Redesigning an antibody Fv against an SseB N-terminal domain protein

An arginine on a strand of the target lies within reach of both antibody chains, beside a loop and a short helix. The target is an SseB protein N-terminal domain-containing protein from Saccharopolyspora. All structures and binding effects here are computed, and none is measured.

Target: MPEEPELVVVAERARRSEAGSRAVFKALARSYLYARTSEDAPLLHVADLGERGRWASVFSTRERLAATIGECDAIGMPGMDFLEFVPTGVGLVLDPRDPHALPCRRTCSTRRPQPSA

Starting Fv: VH: EVQLVESGGGLVQPGGSLRLSCVASGLTVRVNSMSWVRQAPGKGLEWVSAIAGYNGKTYYSDSVKGRFTISRDSSMNTLYLQMDSLRVEDTAVYFCARLNLYKLEEYNKVVSYLEYWGQGTLVTVSS VL: QSVVTQPPSVSAAPGQKVTISCSGGSFFTDKVGVSWYQQLPGTAPKLLIYDNNRRASGIPDRFSGSKSGTSATLDITGLQTGDEADYYCGTFKDSSIPFVFGGGTKLTVL

Backbone model:
């Protein structure tokens, strides 16, 4: 219910440099998130972009996932669980085909004290 | 920070049953894929079983399939291994570990590795 | 049976380099990654390397891994007496068996 408006608003603010990584990850954690899985196994799909790193697309709604990827197997879970589900070192791209699209990555320079602690 | 503590090992006769527990802190058992690994005295490591962190799909080595059951309890944040029809060959130290498992799309490649291990619990199957 | 083989033992002096091999034959096709584990005497295993050459958190760069063709290797440089341990490789097998280990290699530091 309130999760999507908060996350989209925070993502738009982050694109304008009006919100930082901490606020983005808090909003992700409070939201319900969707991601593609494998047809034959419940595996998270990860893109390897070489020097640009490894990334997983994550979606604020099932509809946005379907609009971006098409019909596929998908998982949904609370964002707090999803952030733990994602392998270490894999960045997230929120809603890659939407105006509020946002890469979210915990790098050495942006991985100051994590929101969880 | 992540801590896994196995318990429930002991001495049991062939044909008997035993349930192992792995209590987790610093990670959420329901969310993470988890695995049991065993090591017979003086021998190497053998993968035994896994449970996928999201949908709970279970996996078993051929050596234990049909006799062992992996499960979890989210409220207690605990992983279990129910071992039935035990054999002498099941004598081992049993470890729980977090299984990392994901797919790299460009290569159709599965990344699979075991991170964070408990200290193990000894199961002895002897007449 | 799926055989992931390692030499039973290797030895070297402190300060030297040692290489531990892991052979999967045709098993190492289809884009599988290899991981490496250290088991110090009387302790649980610890992850060193995953996906062939990526070091786990806190693992010094004197531990490195590679995979080529049907073989993978773990290199340890600047060998220390504290590196004396058993070393295992492991990998994904298939959709029914998400993980298998190699037979293990005992490293003795003389």
């Amino acid at each position: 219910m309130p999760e999507e408006p908060e996350l989209v608003v925070v993502a738009e603010r982050a694109r304008r440099s009006e919100a930082g990584s901490r606020a983005v990850f808090k909003a992700l954690a409070r939201s319900y998130l969707y991601a593609r899985t494998s047809e034959d196994a419940p595996l998270l799909h990860v893109a390897d972009l070489g020097e640009r790193g490894r990334w997983a697309s994550v979606f604020s709604t099932r509809e946005r996932l379907a609009a971006t990827i098409g019909e596929c197997d998908a998982i949904g879970m609370p964002g707090m669980d999803f952030l733990e589900f994602v392998p270490t070192g894999v960045g997230l791209v929120l809603d890659p085909r939407d105006p509020h699209a946002l890469p979210c990555r915990r790098t050495c320079s942006t991985r100051r004290p994590q929101p969880s602690a | 920070e992540v801590q896994l503590v196995e318990s429930g090992g002991g001495l049991v006769q062939p044909g008997g049953s035993l349930r192992l527990s792995c209590v987790a802190s610093g990670l959420t058992v329901r969310v993470n894929s988890m695995s049991w690994v065993r090591q017979a005295p003086g021998k190497g490591l053998e993968w035994v079983s896994a449970i996928a962190g999201y949908n709970g799909k279970t996996y078993y080595s051929d050596s234990v399939k049909g006799r062992f059951t992996i499960s979890r309890d989210s409220s207690m944040n605990t992983l279990y291994l129910q071992m039935d029809s035990l054999r002498v060959e099941d004598t081992a130290v049993y470890f729980c570990a977090r299984l990392n498992l994901y797919k790299l799309e460009e290569y159709n490649k599965v990344v699979s590795y075991l991170e964070y291990w408990g200290q193990g619990t000894l199961v002895t199957v002897s007449s | 049976q799926s055989v992931v083989t390692q030499p039973p033992s290797v030895s070297a002096a402190p300060g030297q380099k040692v290489t531990i091999s892991c052979s999967g034959g045709s098993f190492f096709t289809d884009k599988v990654g290899v991981s490496w584990y250290q088991q110090l005497p009387g302790t649980a295993p610890k992850l060193l390397i995953y996906d062939n050459n990526r070091r786990a958190s806190g693992i010094p760069d004197r531990f490195s891994g590679s995979k080529s063709g049907t073989s993978a290797t773990l290199d340890i440089t600047g060998l220390q007496t504290g590196d004396e341990a058993d070393y295992y490789c492991g990998t994904f097998k298939d959709s029914s068996i998400p993980f298998v280990f190699g037979g293990g290699t005992k490293l003795t530091v003389l």

Numbering is sequential along each chain. Antibody residues are marked VH or VL, and unmarked residues are the target's. Initially, CDR-H3 pairs with the backbone of Leu44 and Val46 and reaches that arginine, Arg54, while CDR-H1 meets the helix at Asp81, Glu84 and Phe85. Each mutant is made from the best design so far and compared with it.

Problem. VH Tyr59 grazes Pro42, VH Tyr102 packs on Val46 and Pro87 and hydrogen-bonds to Arg54, and VH Glu105 bonds to His45 and the Val46 backbone. What do VH Y59H, Y102K and E105S do?

Solution. They are predicted to weaken binding greatly. The pose shifts, VH Lys102 lies on Phe85 and Pro87, and backbone pairing with Val46 disappears. Losing the ring and the pairing may unseat CDR-H3.

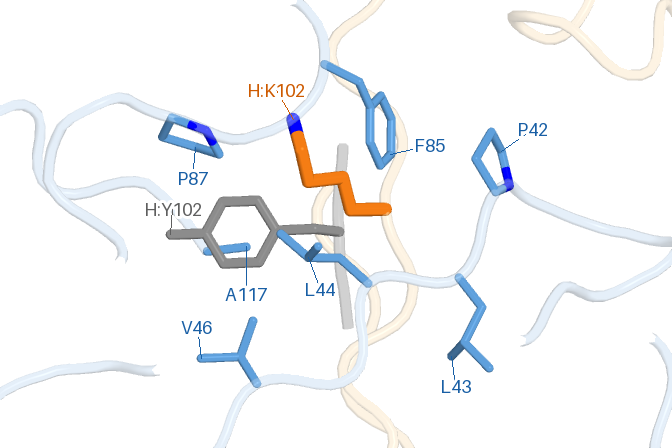
VH Y102K near Val46, Phe85 and Pro87, with the old side chain gray, the new one orange and target residues blue. Dashes in these pictures mark polar contacts in a single prediction; the text follows the consensus of the predictions, so the two can differ.

Problem. VH Asn32 hydrogen-bonds to Glu84, VH Tyr54 covers Ile75, Met77 and Phe85, and VH Tyr107 brushes Asp48. How do VH N32Q, Y54V and Y107F fare?

Solution. Predicted binding is essentially unchanged. Glutamine still bonds to Glu84, valine covers the same hydrophobic patch, and phenylalanine rests on Asp48. The patch apparently needs no aromatic partner.

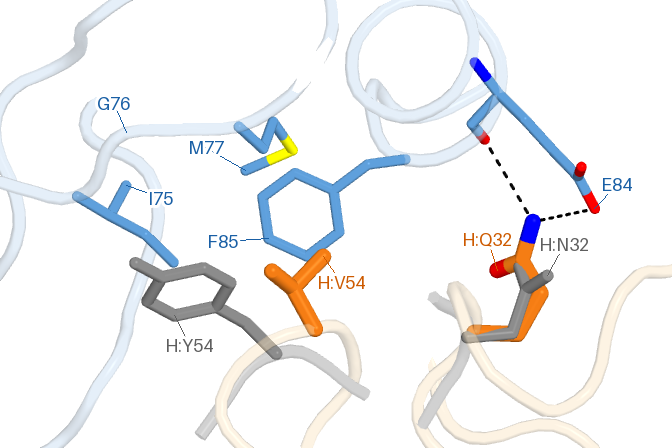
VH Y54V and N32Q near Ile75, Met77, Glu84 and Phe85.

Problem. VH Tyr54 covers that patch, and VH Lys57 skims Asp40 and Pro42. What follows from VH Y54P and K57S?

Solution. No real change is predicted. Serine leaves the target, while proline loses Ile75 but keeps Met77 and Phe85, which seems sufficient.

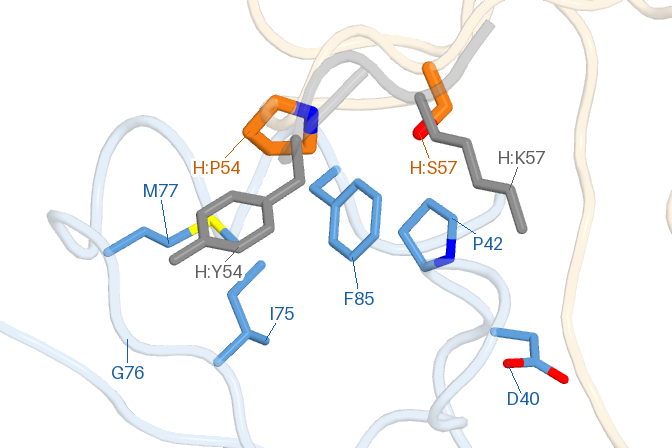
VH Y54P and K57S near Asp40, Pro42, Met77 and Phe85.

Problem. VH Val110 packs on Leu43, and VL Arg54 lies against the target's like-charged Arg54. What about VH V110I with VL R54Q?

Solution. Computed binding stays level. Both new residues make only glancing contact, so any relief from repulsion may be offset by lost packing.

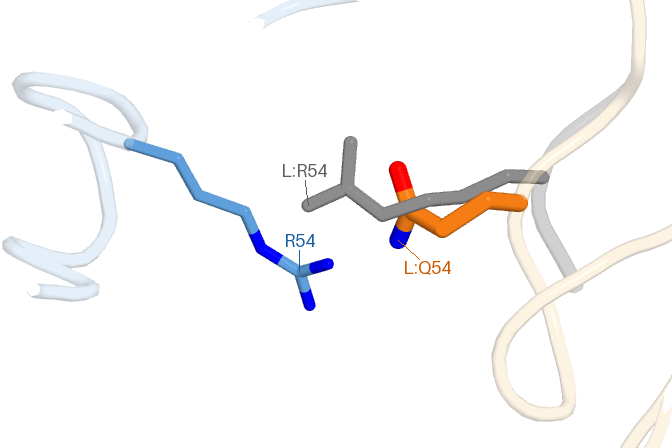
VL R54Q beside the target's Arg54.

Problem. VH Leu27 grazes Glu84, and VH Lys57 skims Asp40 and Pro42. What comes of VH L27M and K57R?

Solution. The prediction hardly moves. Methionine remains peripheral, and arginine's new hydrogen bond to the Asp40 backbone may be too exposed to matter.

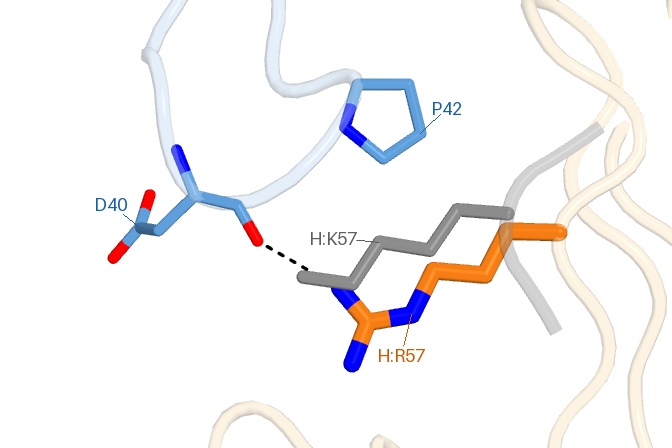
VH K57R near Asp40 and Pro42.

Problem. VH Val31 packs on Asp81, Glu84 and Phe85, while VH Val111 brushes Arg54 and VL Arg54 leans on it. What do VH V31K, VH V111E and VL R54E do?

Solution. This mutant is predicted to weaken binding sharply. Lysine forms a salt bridge with Asp81 but abandons Glu84 and Phe85, and neither glutamate engages the target. Charge may be a poor replacement for nonpolar packing on the helix.

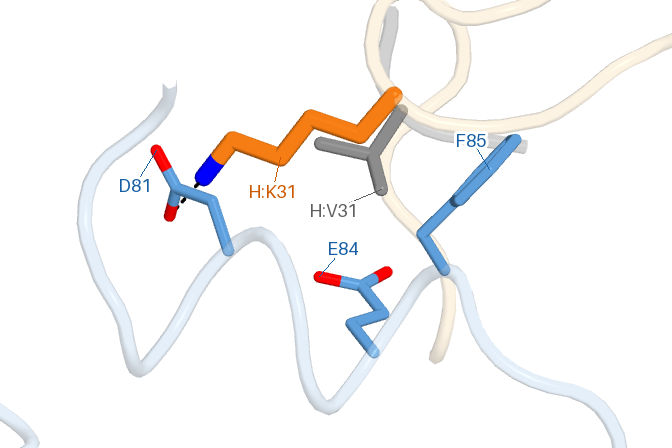
VH V31K near Asp81, Glu84 and Phe85.

Problem. VH Ser33 has no lasting contact, and VH Leu101 packs on Leu43. How do VH S33I and L101I fare?

Solution. They are predicted to strengthen binding, and both are carried forward. Both isoleucines reach Pro42, VH Ile33 also meets Phe85, and VH Ile101 retains Leu43. Together they probably fill a hydrophobic gap between loop and helix. VH Lys57 and VH Arg98 also gain bonds to the target's backbone.

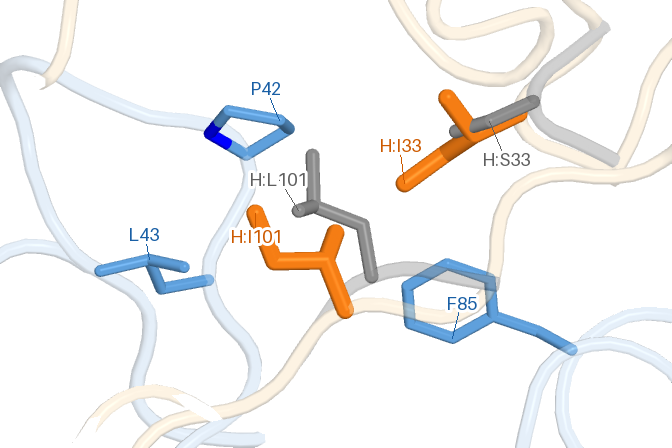
VH L101I and S33I near Pro42, Leu43 and Phe85.

Problem. VH Asn32 bonds to Glu84, and VH Leu104 packs on Val46 and Arg54. What follows from VH N32R and L104F?

Solution. The pair is predicted to weaken binding. Arginine forms a salt bridge with Glu84 and phenylalanine adds Asp48, but VH Ile33 and VH Arg98 lose the helix. The extra bulk may disturb the fit.

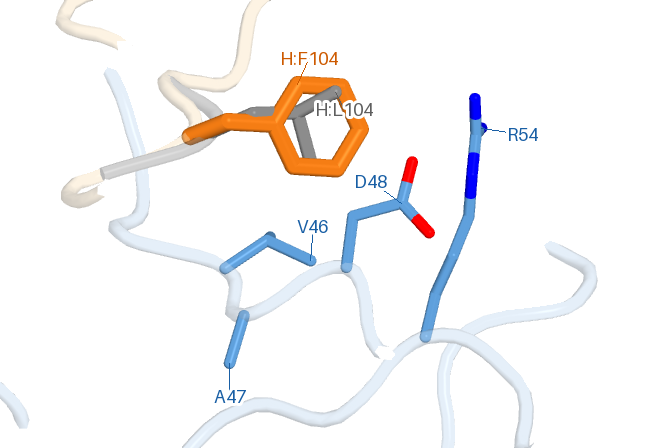
VH L104F near Val46, Asp48 and Arg54.

Problem. VH Asn32 bonds to Glu84 and VH Lys57 to the Glu39 backbone. VH Tyr102 now packs on Leu44, Val46, Pro87 and Val90 while bonding to Arg54. What do VH N32Y, K57P and Y102A do?

Solution. They are predicted to weaken binding severely. The pose shifts: VH Tyr32 holds Glu84, but proline loses contact and alanine only skims Leu43 and Leu44. Both mutants lacking VH Tyr102 shift and fare badly, suggesting an anchor, although neither isolates it.

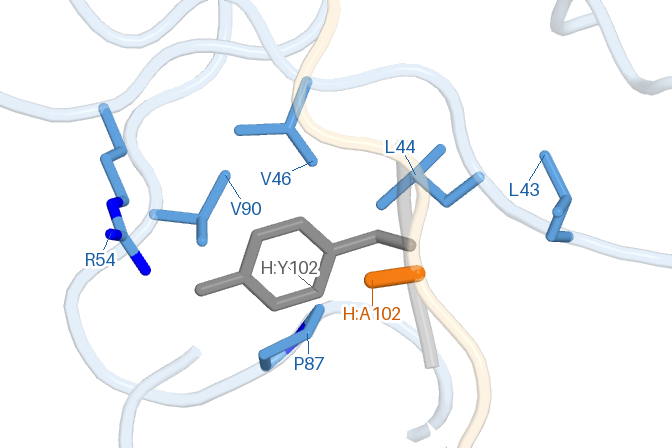
VH Y102A near Leu44, Val46, Arg54, Pro87 and Val90.

Problem. VH Tyr59 packs on Pro42, and VH Arg98 bonds to the backbone of Glu84 and Phe85. What about VH Y59I and R98P?

Solution. Modelled binding is about the same. Both positions disengage, and VH Ile33 loses its packing. The contacts do not explain this tolerance.

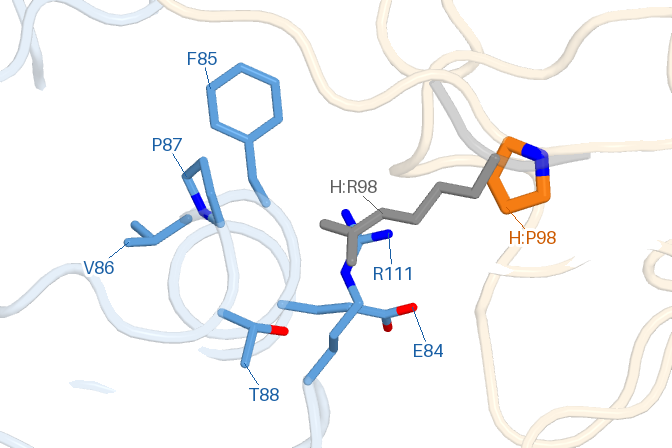
VH R98P near Glu84, Phe85 and Pro87.

Problem. VH Tyr113 grazes Pro87 and Thr88, and VL Arg54 presses on the target's Arg54. What comes of VH Y113G and VL R54D?

Solution. Little change is predicted. Glycine loses contact and VH Ile33 again lets go. Aspartate forms no salt bridge, perhaps being too short to exploit the opposite charge.

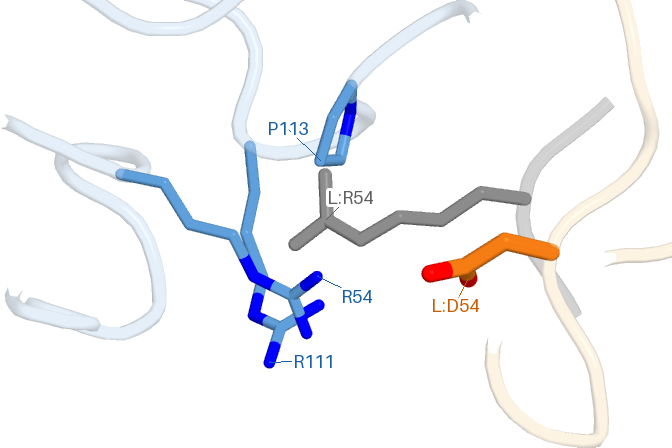
VL R54D near the target's Arg54 and Arg111.

Problem. VH Glu106 packs on Ala47 and Asp48 and bonds to the Asp48 backbone, while VL Arg54 faces the target's Arg54. How do VH E106I and VL R54Q fare?

Solution. Predicted binding holds steady. Isoleucine merely brushes Asp48 and glutamine disengages, so this edge of the site seems forgiving.

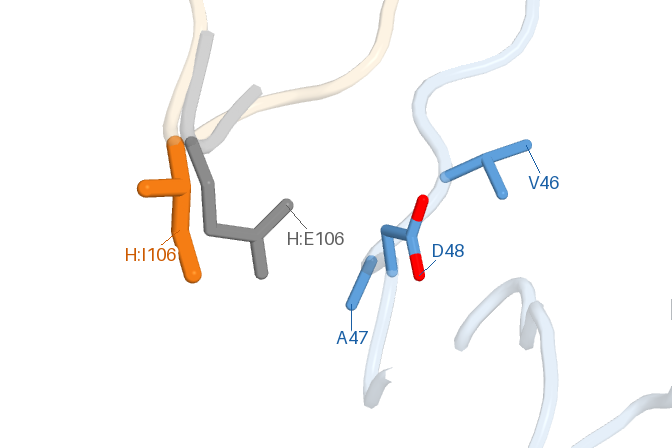
VH E106I near Val46, Ala47 and Asp48.

Problem. VH Ala52 grazes Pro42, VH Leu104 packs on Val46 and Arg54, and VH Glu105 now forms a salt bridge with Arg36 besides holding His45 and Val46. What do VH A52R, L104Q and E105D do?

Solution. The substitutions are predicted to weaken binding. Arginine only skims the loop, glutamine trades its packing for a hydrogen bond to Asp48, and aspartate loses Arg36. VH Tyr54 also leaves Phe85. Reduced hydrophobic contact is a plausible cause.

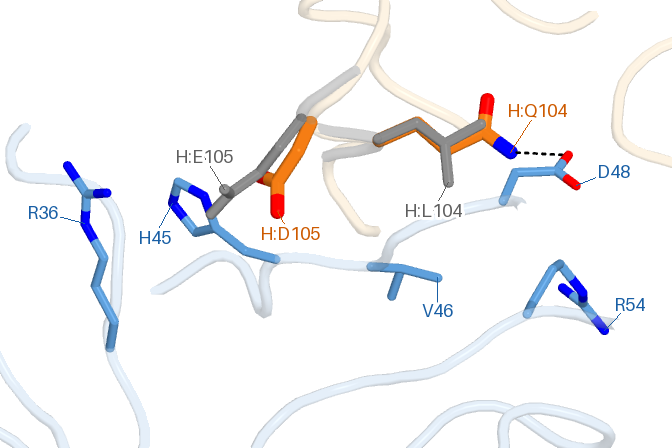
VH E105D and L104Q near Arg36, His45, Val46, Asp48 and Arg54.

Problem. VH Asn32 bonds to Glu84, and VL Ser95 rests on Asp40 and Ala41. What follows from VH N32D and VL S95T?

Solution. The computed effect is negligible. Threonine keeps serine's contacts, while aspartate puts a like charge beside Glu84 and VH Thr28 loses a bond there. Hydrogen bonds to this glutamate may be worth little.

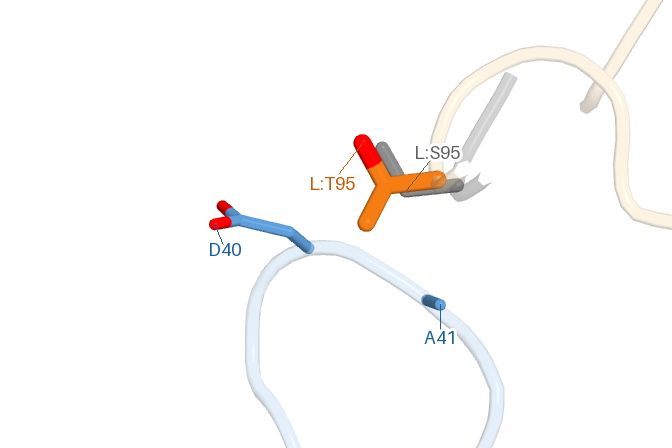
VL S95T near Asp40 and Ala41.

Problem. VH Val31 now packs on Asp81 and Phe85, and VH Asn32 bonds to Glu84. What about VH V31I and N32M?

Solution. This mutant is predicted to strengthen binding and becomes the best design so far. Isoleucine adds Met77 and Glu84, and methionine packs on Glu84 and Phe85. Nonpolar cover probably suits this helix face better than a hydrogen bond does.

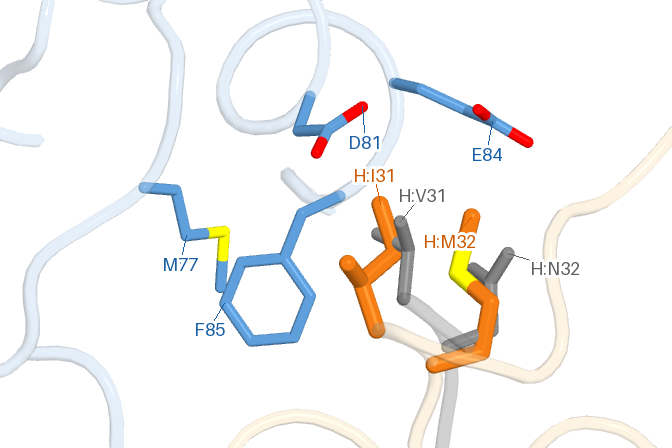
VH V31I and N32M near Met77, Asp81, Glu84 and Phe85.

Problem. VH Lys103 packs on Leu43 and pairs with the Leu44 and Val46 backbone, VH Glu105 holds Arg36, His45 and Val46, and VL Pro98 has no stable contact. What do VH K103I, VH E105T and VL P98L do?

Solution. Together they are predicted to strengthen binding, and all are kept. Isoleucine adds His45, threonine gives up Arg36 but keeps its bonds to His45 and Val46, and leucine reaches Pro42. Beta-branched residues favor extended backbones, which may steady the pairing in a way the earlier serine and aspartate could not.

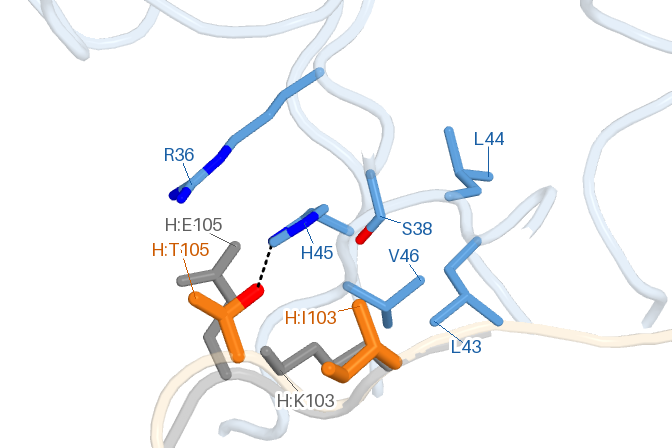
VH K103I and E105T near Arg36, Leu43, Leu44, His45 and Val46.

Problem. VH Ile31 packs on Asp81, Glu84 and Phe85, and VH Arg98 bonds to the Phe85 backbone. How do VH I31V and R98P fare?

Solution. Binding is predicted to stay much the same, so neither is adopted. Valine loses Glu84, proline disengages, and VH Met32 leaves Phe85. The tolerated reversal hints that methionine supplied more of the earlier gain.

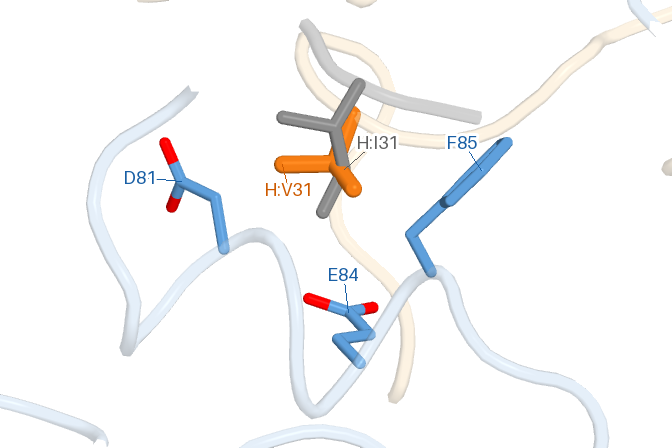
VH I31V near Asp81, Glu84 and Phe85.

The best design overall carries VH V31I, N32M, S33I, L101I, K103I and E105T with VL P98L. It is predicted to bind far more strongly than the starting Fv, with a confidently modelled interface.

Final Fv: VH: EVQLVESGGGLVQPGGSLRLSCVASGLTVRIMIMSWVRQAPGKGLEWVSAIAGYNGKTYYSDSVKGRFTISRDSSMNTLYLQMDSLRVEDTAVYFCARLNIYILTEYNKVVSYLEYWGQGTLVTVSS VL: QSVVTQPPSVSAAPGQKVTISCSGGSFFTDKVGVSWYQQLPGTAPKLLIYDNNRRASGIPDRFSGSKSGTSATLDITGLQTGDEADYYCGTFKDSSILFVFGGGTKLTVL

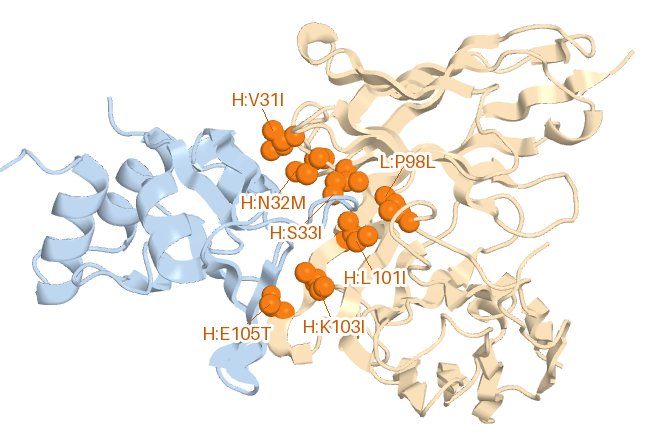
The final complex, with the target pale blue, the Fv pale orange and side chains that differ from the start as orange spheres.

For this target, the predictions favor a CDR-H3 paired with the Leu44 and Val46 backbone, with beta-branched residues at VH 103 and 105, leucine at VH 104, and tyrosine at VH 102 spanning Val46, Pro87 and Arg54. They favor aliphatic side chains at VH 33, VH 101 and VL 98 around Pro42 and Leu43, and nonpolar cover of the Phe85 helix from VH 31, 32 and 54. Changes at the rim, including attempts on the charge pairing at VL 54, bring no predicted gain. Since substitutions come in groups, individual roles remain inferences, but the predictions argue against removing VH Tyr102, replacing VH Leu104 with a bulkier or polar residue, and putting long basic side chains at VH 31 or 32 to reach the helix's acids.